Target, a DUF3486 family protein from Enterobacteriaceae: MENLQKNKRGRLSKIELLPEKIKRKLDKMLISRKYSQTEILNIINQDIVIAGCSELVLSKAGLSRYAISLVNAVSVARKHGEASRRYKHAELHRRLDKLESKIDRLGTRLEQVLEVIEKN

Starting nanobody: EVQLVESGGGLVQPGGSLTLSCAASGFTFSNAAMAWYRQAPGKKRELVAGIVDDGSTNYDDSVKGRFTISRDNAKNSVYLQMNSLRAEDTAVYYCARSIYVGDGWDALVWGQGTLVTVSS

In silico complex, binder last:
Amino acid sequence: MENLQKNKRGRLSKIELLPEKIKRKLDKMLISRKYSQTEILNIINQDIVIAGCSELVLSKAGLSRYAISLVNAVSVARKHGEASRRYKHAELHRRLDKLESKIDRLGTRLEQVLEVIEKN
Amino acid sequence: EVQLVESGGGLVQPGGSLTLSCAASGFTFSNAAMAWYRQAPGKKRELVAGIVDDGSTNYDDSVKGRFTISRDNAKNSVYLQMNSLRAEDTAVYYCARSIYVGDGWDALVWGQGTLVTVSS
Repeated sequence: MENLQKNKRGRLSKIELLPEKIKRKLDKMLISRKYSQTEILNIINQDIVIAGCSELVLSKAGLSRYAISLVNAVSVARKHGEASRRYKHAELHRRLDKLESKIDRLGTRLEQVLEVIEKN
Repeated sequence: EVQLVESGGGLVQPGGSLTLSCAASGFTFSNAAMAWYRQAPGKKRELVAGIVDDGSTNYDDSVKGRFTISRDNAKNSVYLQMNSLRAEDTAVYYCARSIYVGDGWDALVWGQGTLVTVSS
């Protein structure tokens, strides 16, 4: 009863049981997009077998599901960072506009003061 | 099955040179990270040098400038050229099929080792 009936999340649990360095290598290979999923499967499963963890070898379907979930998670994190950066950029522009307005007003006040001084 | 067979060890005088060889079989060599470790009497095995599949190398500080790791994918072999040998280099040297992910080396499989003795 070691192999529970599993939905999509259960197959990701298998990957979470991998030795740490193998899981990190898998993630790096998937994120880099330098490798086809078939290449990743062959390379990572070789590492898994050599490490003595043959029960954890990945199926093509399991790798594909994990790849999709990993890419989606990275994509969400990037969009959050971009949205935050966009907000800060827009706020900086608004503050610059306000400063320009204040400088213009001070310039006008200075001209008014200088006119008063010249008449006295 | 994975086999790693080291050769080239022996007795050498201080200042001398040796070349260690490691013949590998039982896995796809061209995709593998390979490393040399050594174990002096009463000490833990320590990384000496590693080489990843793209040819990039790492060296322990104690051997930089004296040792050179190389690989020949056509011969499924990894080499360690050892120059300017010192008494403290005396150890059993092990070839390892390893994994490298940017923050360190882990050996997955070890060879049987070859003894290097540096003595007057």

The site is mostly helical. The target offers a positively charged stretch (K21, R24, K25, K28), hydrophobic side chains (I22, I43, I50), polar Q46 and acidic D47. At the start, the binder's CDR1 meets I43, Q46 and I50, while its CDR3 lies along the positive stretch and reaches D47.

Every structure and binding effect described here is computed rather than measured. Residues are numbered sequentially along each chain, without an antibody numbering scheme. Each mutant is built from and compared with the parent sequence, meaning the best design so far.

What happens when the binder takes D53->N in CDR2, with G102->D and G104->Q in CDR3?

Prediction: This mutant is predicted to stabilize the complex and becomes the parent sequence. G102 only grazed target K28, whereas D102 forms salt bridges with both R24 and K28, although binder D103 loses its bridges to target K21 and R24. Position 53 has no steady contact either way, and 104 trades a faint touch on target K21 for one on R24. The new acid is the likeliest contributor, but the three changes come together.

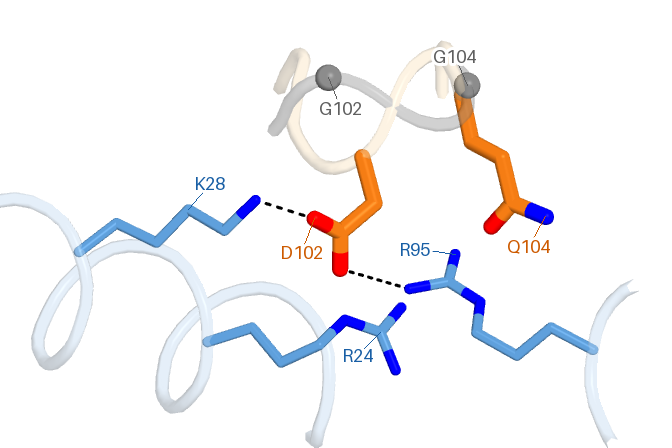
G102->D and G104->Q near target R24, K28 and R95, with old side chains gray, new ones orange and target residues blue. The close-ups each come from a single predicted structure, whose polar contacts are dashed; the text counts only contacts that most of the models share.

How does CDR3 respond to I99->F and D106->S?

Prediction: The pair is predicted to destabilize the complex greatly. In the parent sequence, I99 rests against target I22 and K25, and D106 against K21. The mutant cannot be placed reliably, so its contacts are unknown; a rigid ring may fit poorly where isoleucine sat.

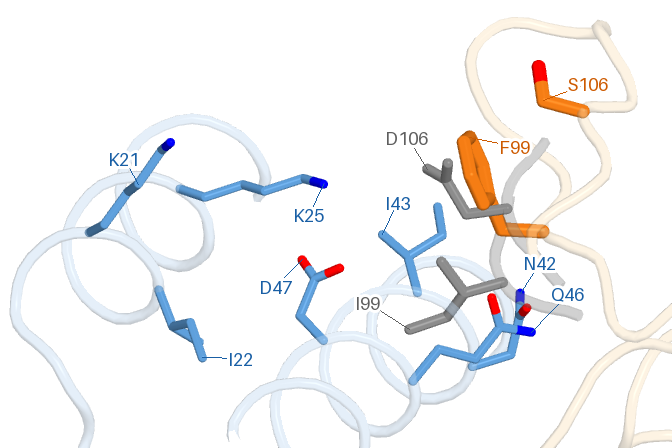
I99->F and D106->S, with target residues including K21, I22 and K25.

What about F27->P and N31->L in CDR1, with R97->M in CDR3?

Prediction: These changes are predicted to destabilize the complex severely, leaving no dependable pose. Binder F27 lay against target Q46 and I50, N31 against I43, and R97 paired with D47 while touching I50. Methionine cannot keep that salt bridge, and proline may distort the loop.

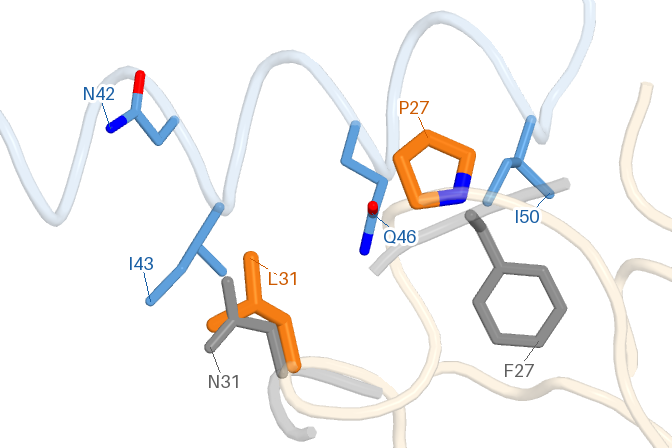
N31->L and F27->P beside target N42, I43, Q46 and I50.

What do the charge changes Q104->E and D106->K do?

Prediction: Together they are predicted to destabilize the complex sharply. Binder Q104 only brushed target R24, while D106 sat against K21. No trustworthy arrangement emerges, but repulsion between the new lysine and target K21 is a plausible cause.

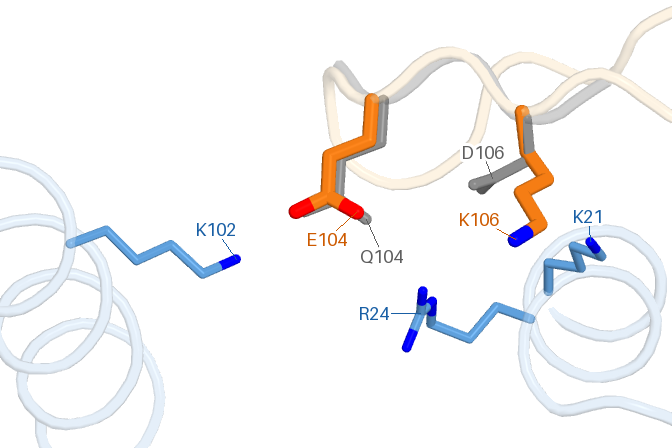
D106->K and Q104->E near the target's K21, R24 and K102.

How does F27->P fare alongside R97->Y?

Prediction: This mutant is predicted to destabilize the complex greatly, and its placement is uncertain. Both original side chains touched target I50. Tyrosine could supply a hydrophobic surface, but it has no positive charge to offer target D47.

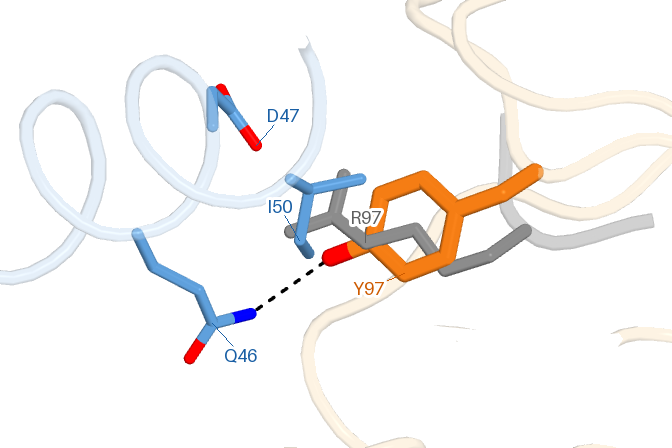
R97->Y with target Q46, D47 and I50.

What follows from I99->K with D102->E?

Prediction: The combination is predicted to destabilize the complex strongly. With no reliable pose, the reasons are inferred: lysine brings positive charge to where I99 met target I22 and K25, and glutamate lengthens the acid that bridged target R24 and K28.

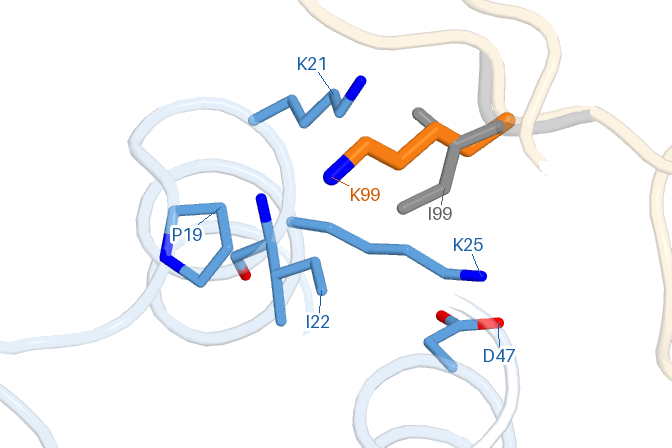
I99->K among target P19, K21, I22, K25 and D47.

What if one side chain grows and another shrinks, through I99->F and V101->A?

Prediction: The exchange is predicted to destabilize the complex by a wide margin, and the new contacts are unresolved. Binder V101 lay against target K21, R24 and K25, whose long carbon stems can support hydrophobic packing. Alanine would cover less of them, and phenylalanine may disturb the fit against target I22.

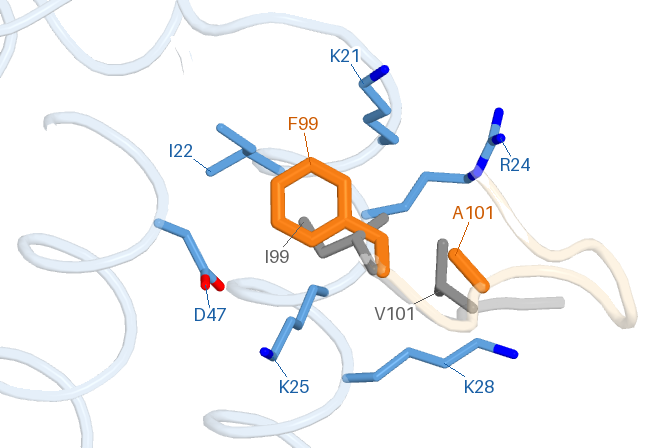
I99->F and V101->A, with target residues including K21, I22, R24 and K25.

Where do N31->K, V101->L and D106->S lead?

Prediction: The trio is predicted to destabilize the complex heavily, with no clear binding geometry. It alters the binder's contacts with target I43 and with K21, R24 and K25 at once. It also makes the binder more positive, which probably suits this basic site poorly.

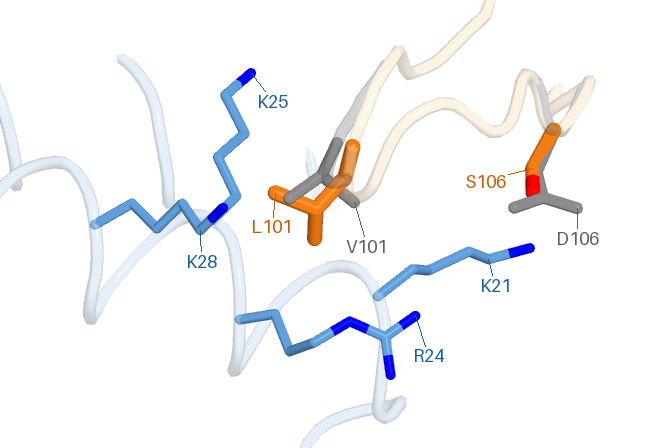
V101->L and D106->S beside target K21, R24, K25 and K28.

How about I99->W, D102->E and D106->Q?

Prediction: These too are predicted to destabilize the complex greatly, and no pose is convincing. Tryptophan may be too bulky for the spot by target I22 and K25. The other changes alter the acids facing target R24, K28 and K21, so the blame cannot be divided.

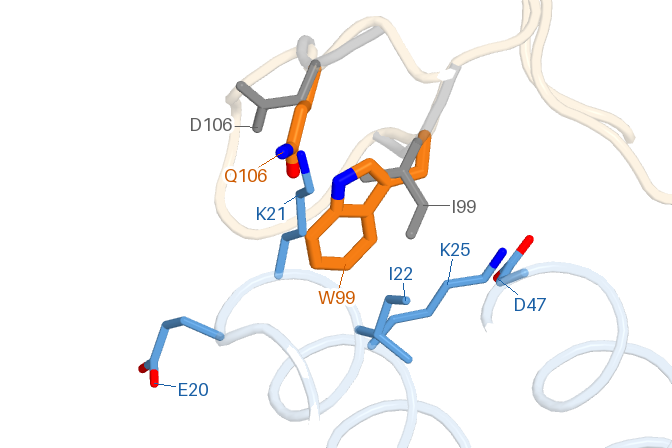
I99->W and D106->Q near target E20, K21, I22, K25 and D47.

What does A33->T in CDR1 do alone?

Prediction: It is predicted to leave the stability of the complex about the same, and the parent sequence is kept. Neither alanine nor threonine makes a lasting contact with the target.

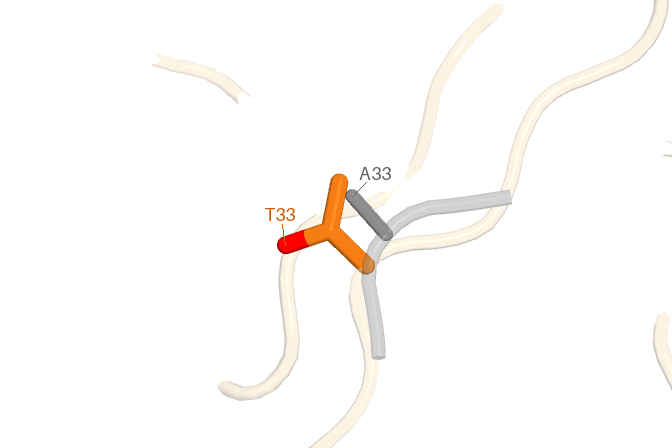
A33->T, with no target residue close enough to draw.

What comes of R97->N with I99->R?

Prediction: This pair is predicted to destabilize the complex severely. The binder gives up the charge that paired with target D47 and puts an arginine where isoleucine met I22 and K25. The mutant has no dependable pose, but the result suggests that the location of a charge matters, since net charge is unchanged.

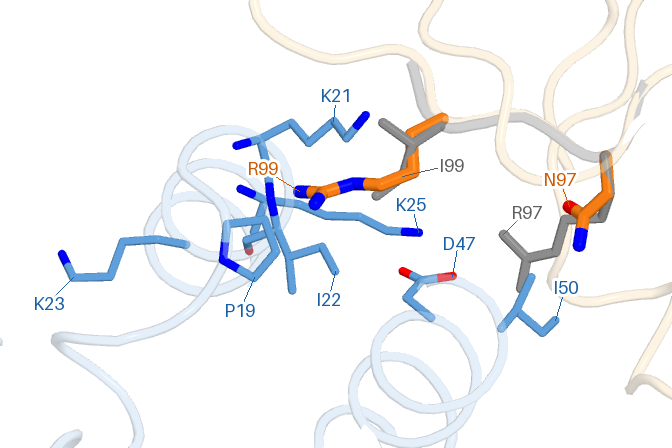
I99->R and R97->N, with target residues including I22, K25, D47 and I50.

How do N31->R and I99->Q compare with the parent sequence?

Prediction: They are predicted to destabilize the complex strongly, leaving the binder's position in doubt. Polar glutamine may be a poor substitute against target I22, and arginine is much larger than the asparagine that touched target I43.

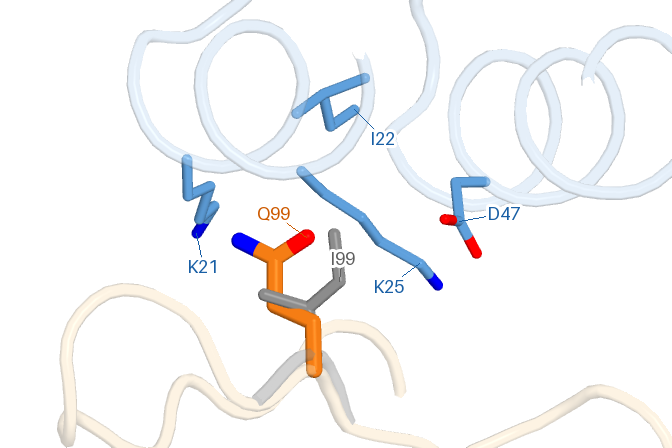
I99->Q beside target K21, I22, K25 and D47.

What is the effect of D102->G by itself?

Prediction: Restoring glycine is predicted to destabilize the complex, so D102 stays. The salt bridges to target R24 and K28 give way to a faint touch on K28, and binder N31 leaves target I43. Binder D106 picks up target R24 and A107 makes a backbone hydrogen bond to K21, while R97 approaches the like-charged K25. This single change isolates the value of the aspartate, whose bridges the new contacts apparently do not replace.

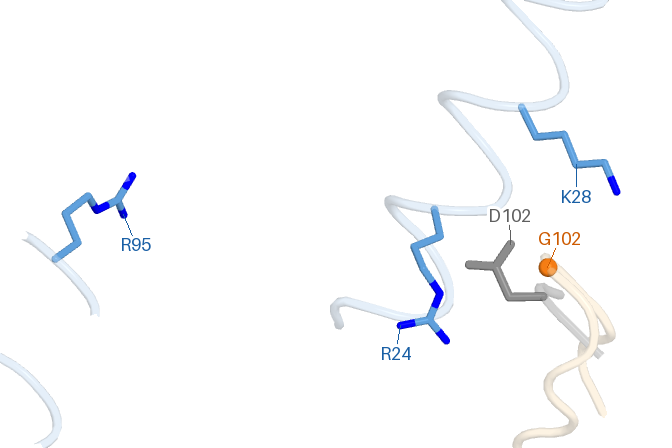
D102->G with target R24, K28 and R95.

And what about A33->D?

Prediction: This change is predicted to stabilize the complex greatly and joins the parent sequence. Where alanine had no steady partner, aspartate forms a salt bridge with target K25. Threonine made little difference here, which points to charge as the reason. Binder R97 also comes near K25, a repulsion that the acid may offset.

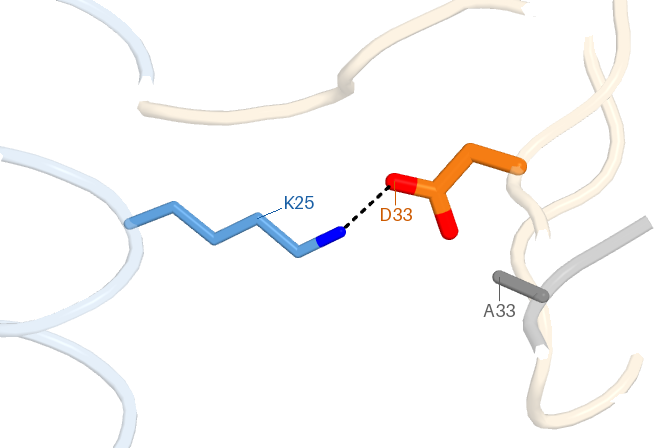
A33->D with target K25.

How does CDR3 take V101->L, D102->L and Q104->Y?

Prediction: The mutant is predicted to destabilize the complex sharply and cannot be placed with confidence. Leucine at 102 cannot form salt bridges with target R24 and K28. Enlarging V101, which lay on target R24 and K25, and Q104, which skimmed R24, may add to the cost.

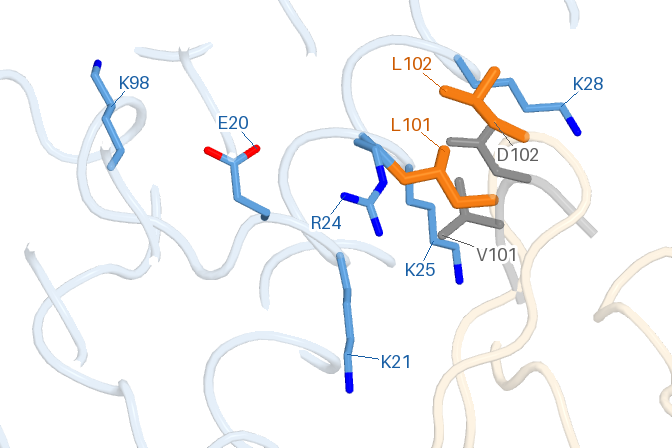
V101->L and D102->L, with target residues including R24, K25 and K28.

What results from F27->H with D106->W?

Prediction: The two are predicted to destabilize the complex greatly. Binder F27 rested on target I50, but the more polar histidine finds no steady contact. W106 still lies against target K21, now without a complementary charge. Either loss could matter, even though binder R97 no longer sits close to target K25.

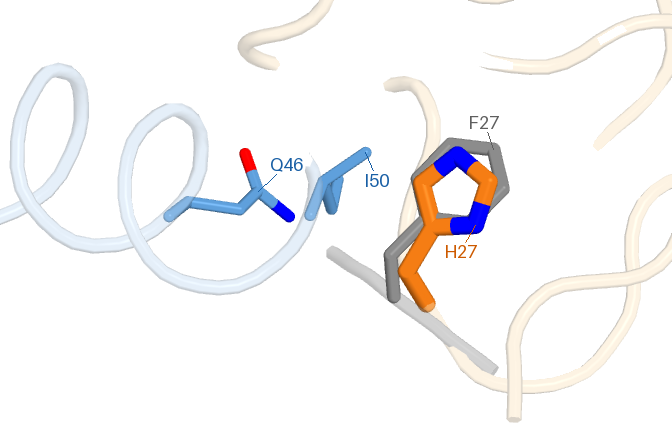
F27->H beside target Q46 and I50.

What happens with F27->L and R97->K?

Prediction: This pair is predicted to stabilize the complex, and both changes are kept. Like their predecessors, both side chains touch target I50, and K97 bridges to D47 while staying near K25. Hydrophobic character and charge are preserved, but the contacts do not explain the gain or show which change supplies it.

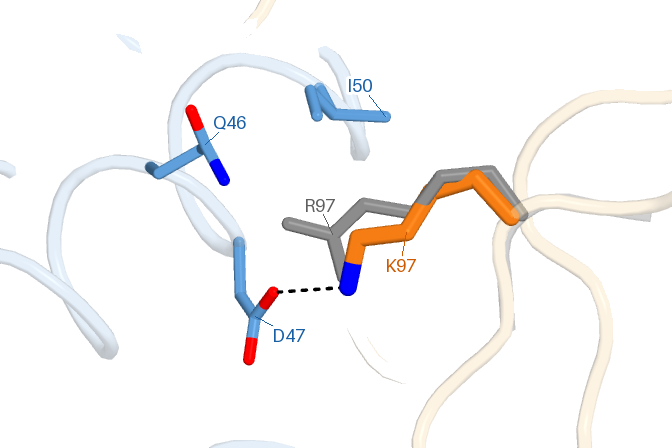
R97->K with target Q46, D47 and I50.

The best design carries F27->L, A33->D, D53->N, R97->K, G102->D and G104->Q. Its interface is modelled with confidence, and its complex is predicted to be far more stable than the starting one.

Final nanobody: EVQLVESGGGLVQPGGSLTLSCAASGLTFSNADMAWYRQAPGKKRELVAGIVNDGSTNYDDSVKGRFTISRDNAKNSVYLQMNSLRAEDTAVYYCAKSIYVDDQWDALVWGQGTLVTVSS

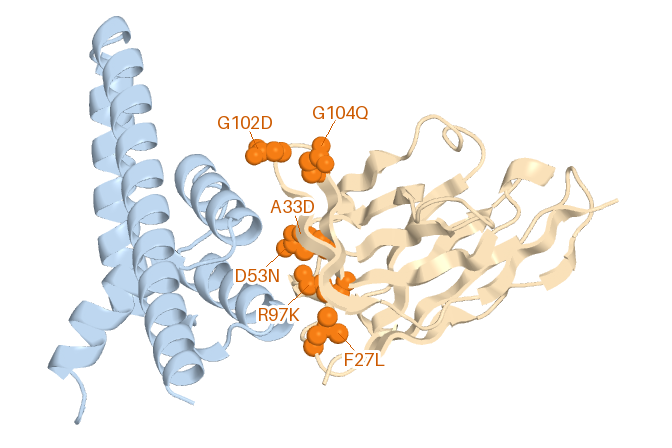
The whole final complex, with the target pale blue, the binder pale orange and side chains that differ from the start as orange spheres.

Against this target, the predictions favor acids facing the positive stretch: binder D33 for target K25, and D102 for R24 and K28. Single changes support both. They also favor a positive side chain at binder 97 for target D47, and hydrophobic cover for target I50 from binder V2, L27 and L108.

The best design also keeps compact, branched I99 and V101 against target I22 and the basic side chains around it, D106 beside target K21, N31 on I43, and a backbone hydrogen bond between T28 and target Q46. The predictions disfavor mutants with aromatic, polar or positive residues at binder 99, a resized 101, proline or histidine at 27, a neutral 97, or no acid at 106. Those warnings all come from combined changes, so each is less certain than the case for the two aspartates.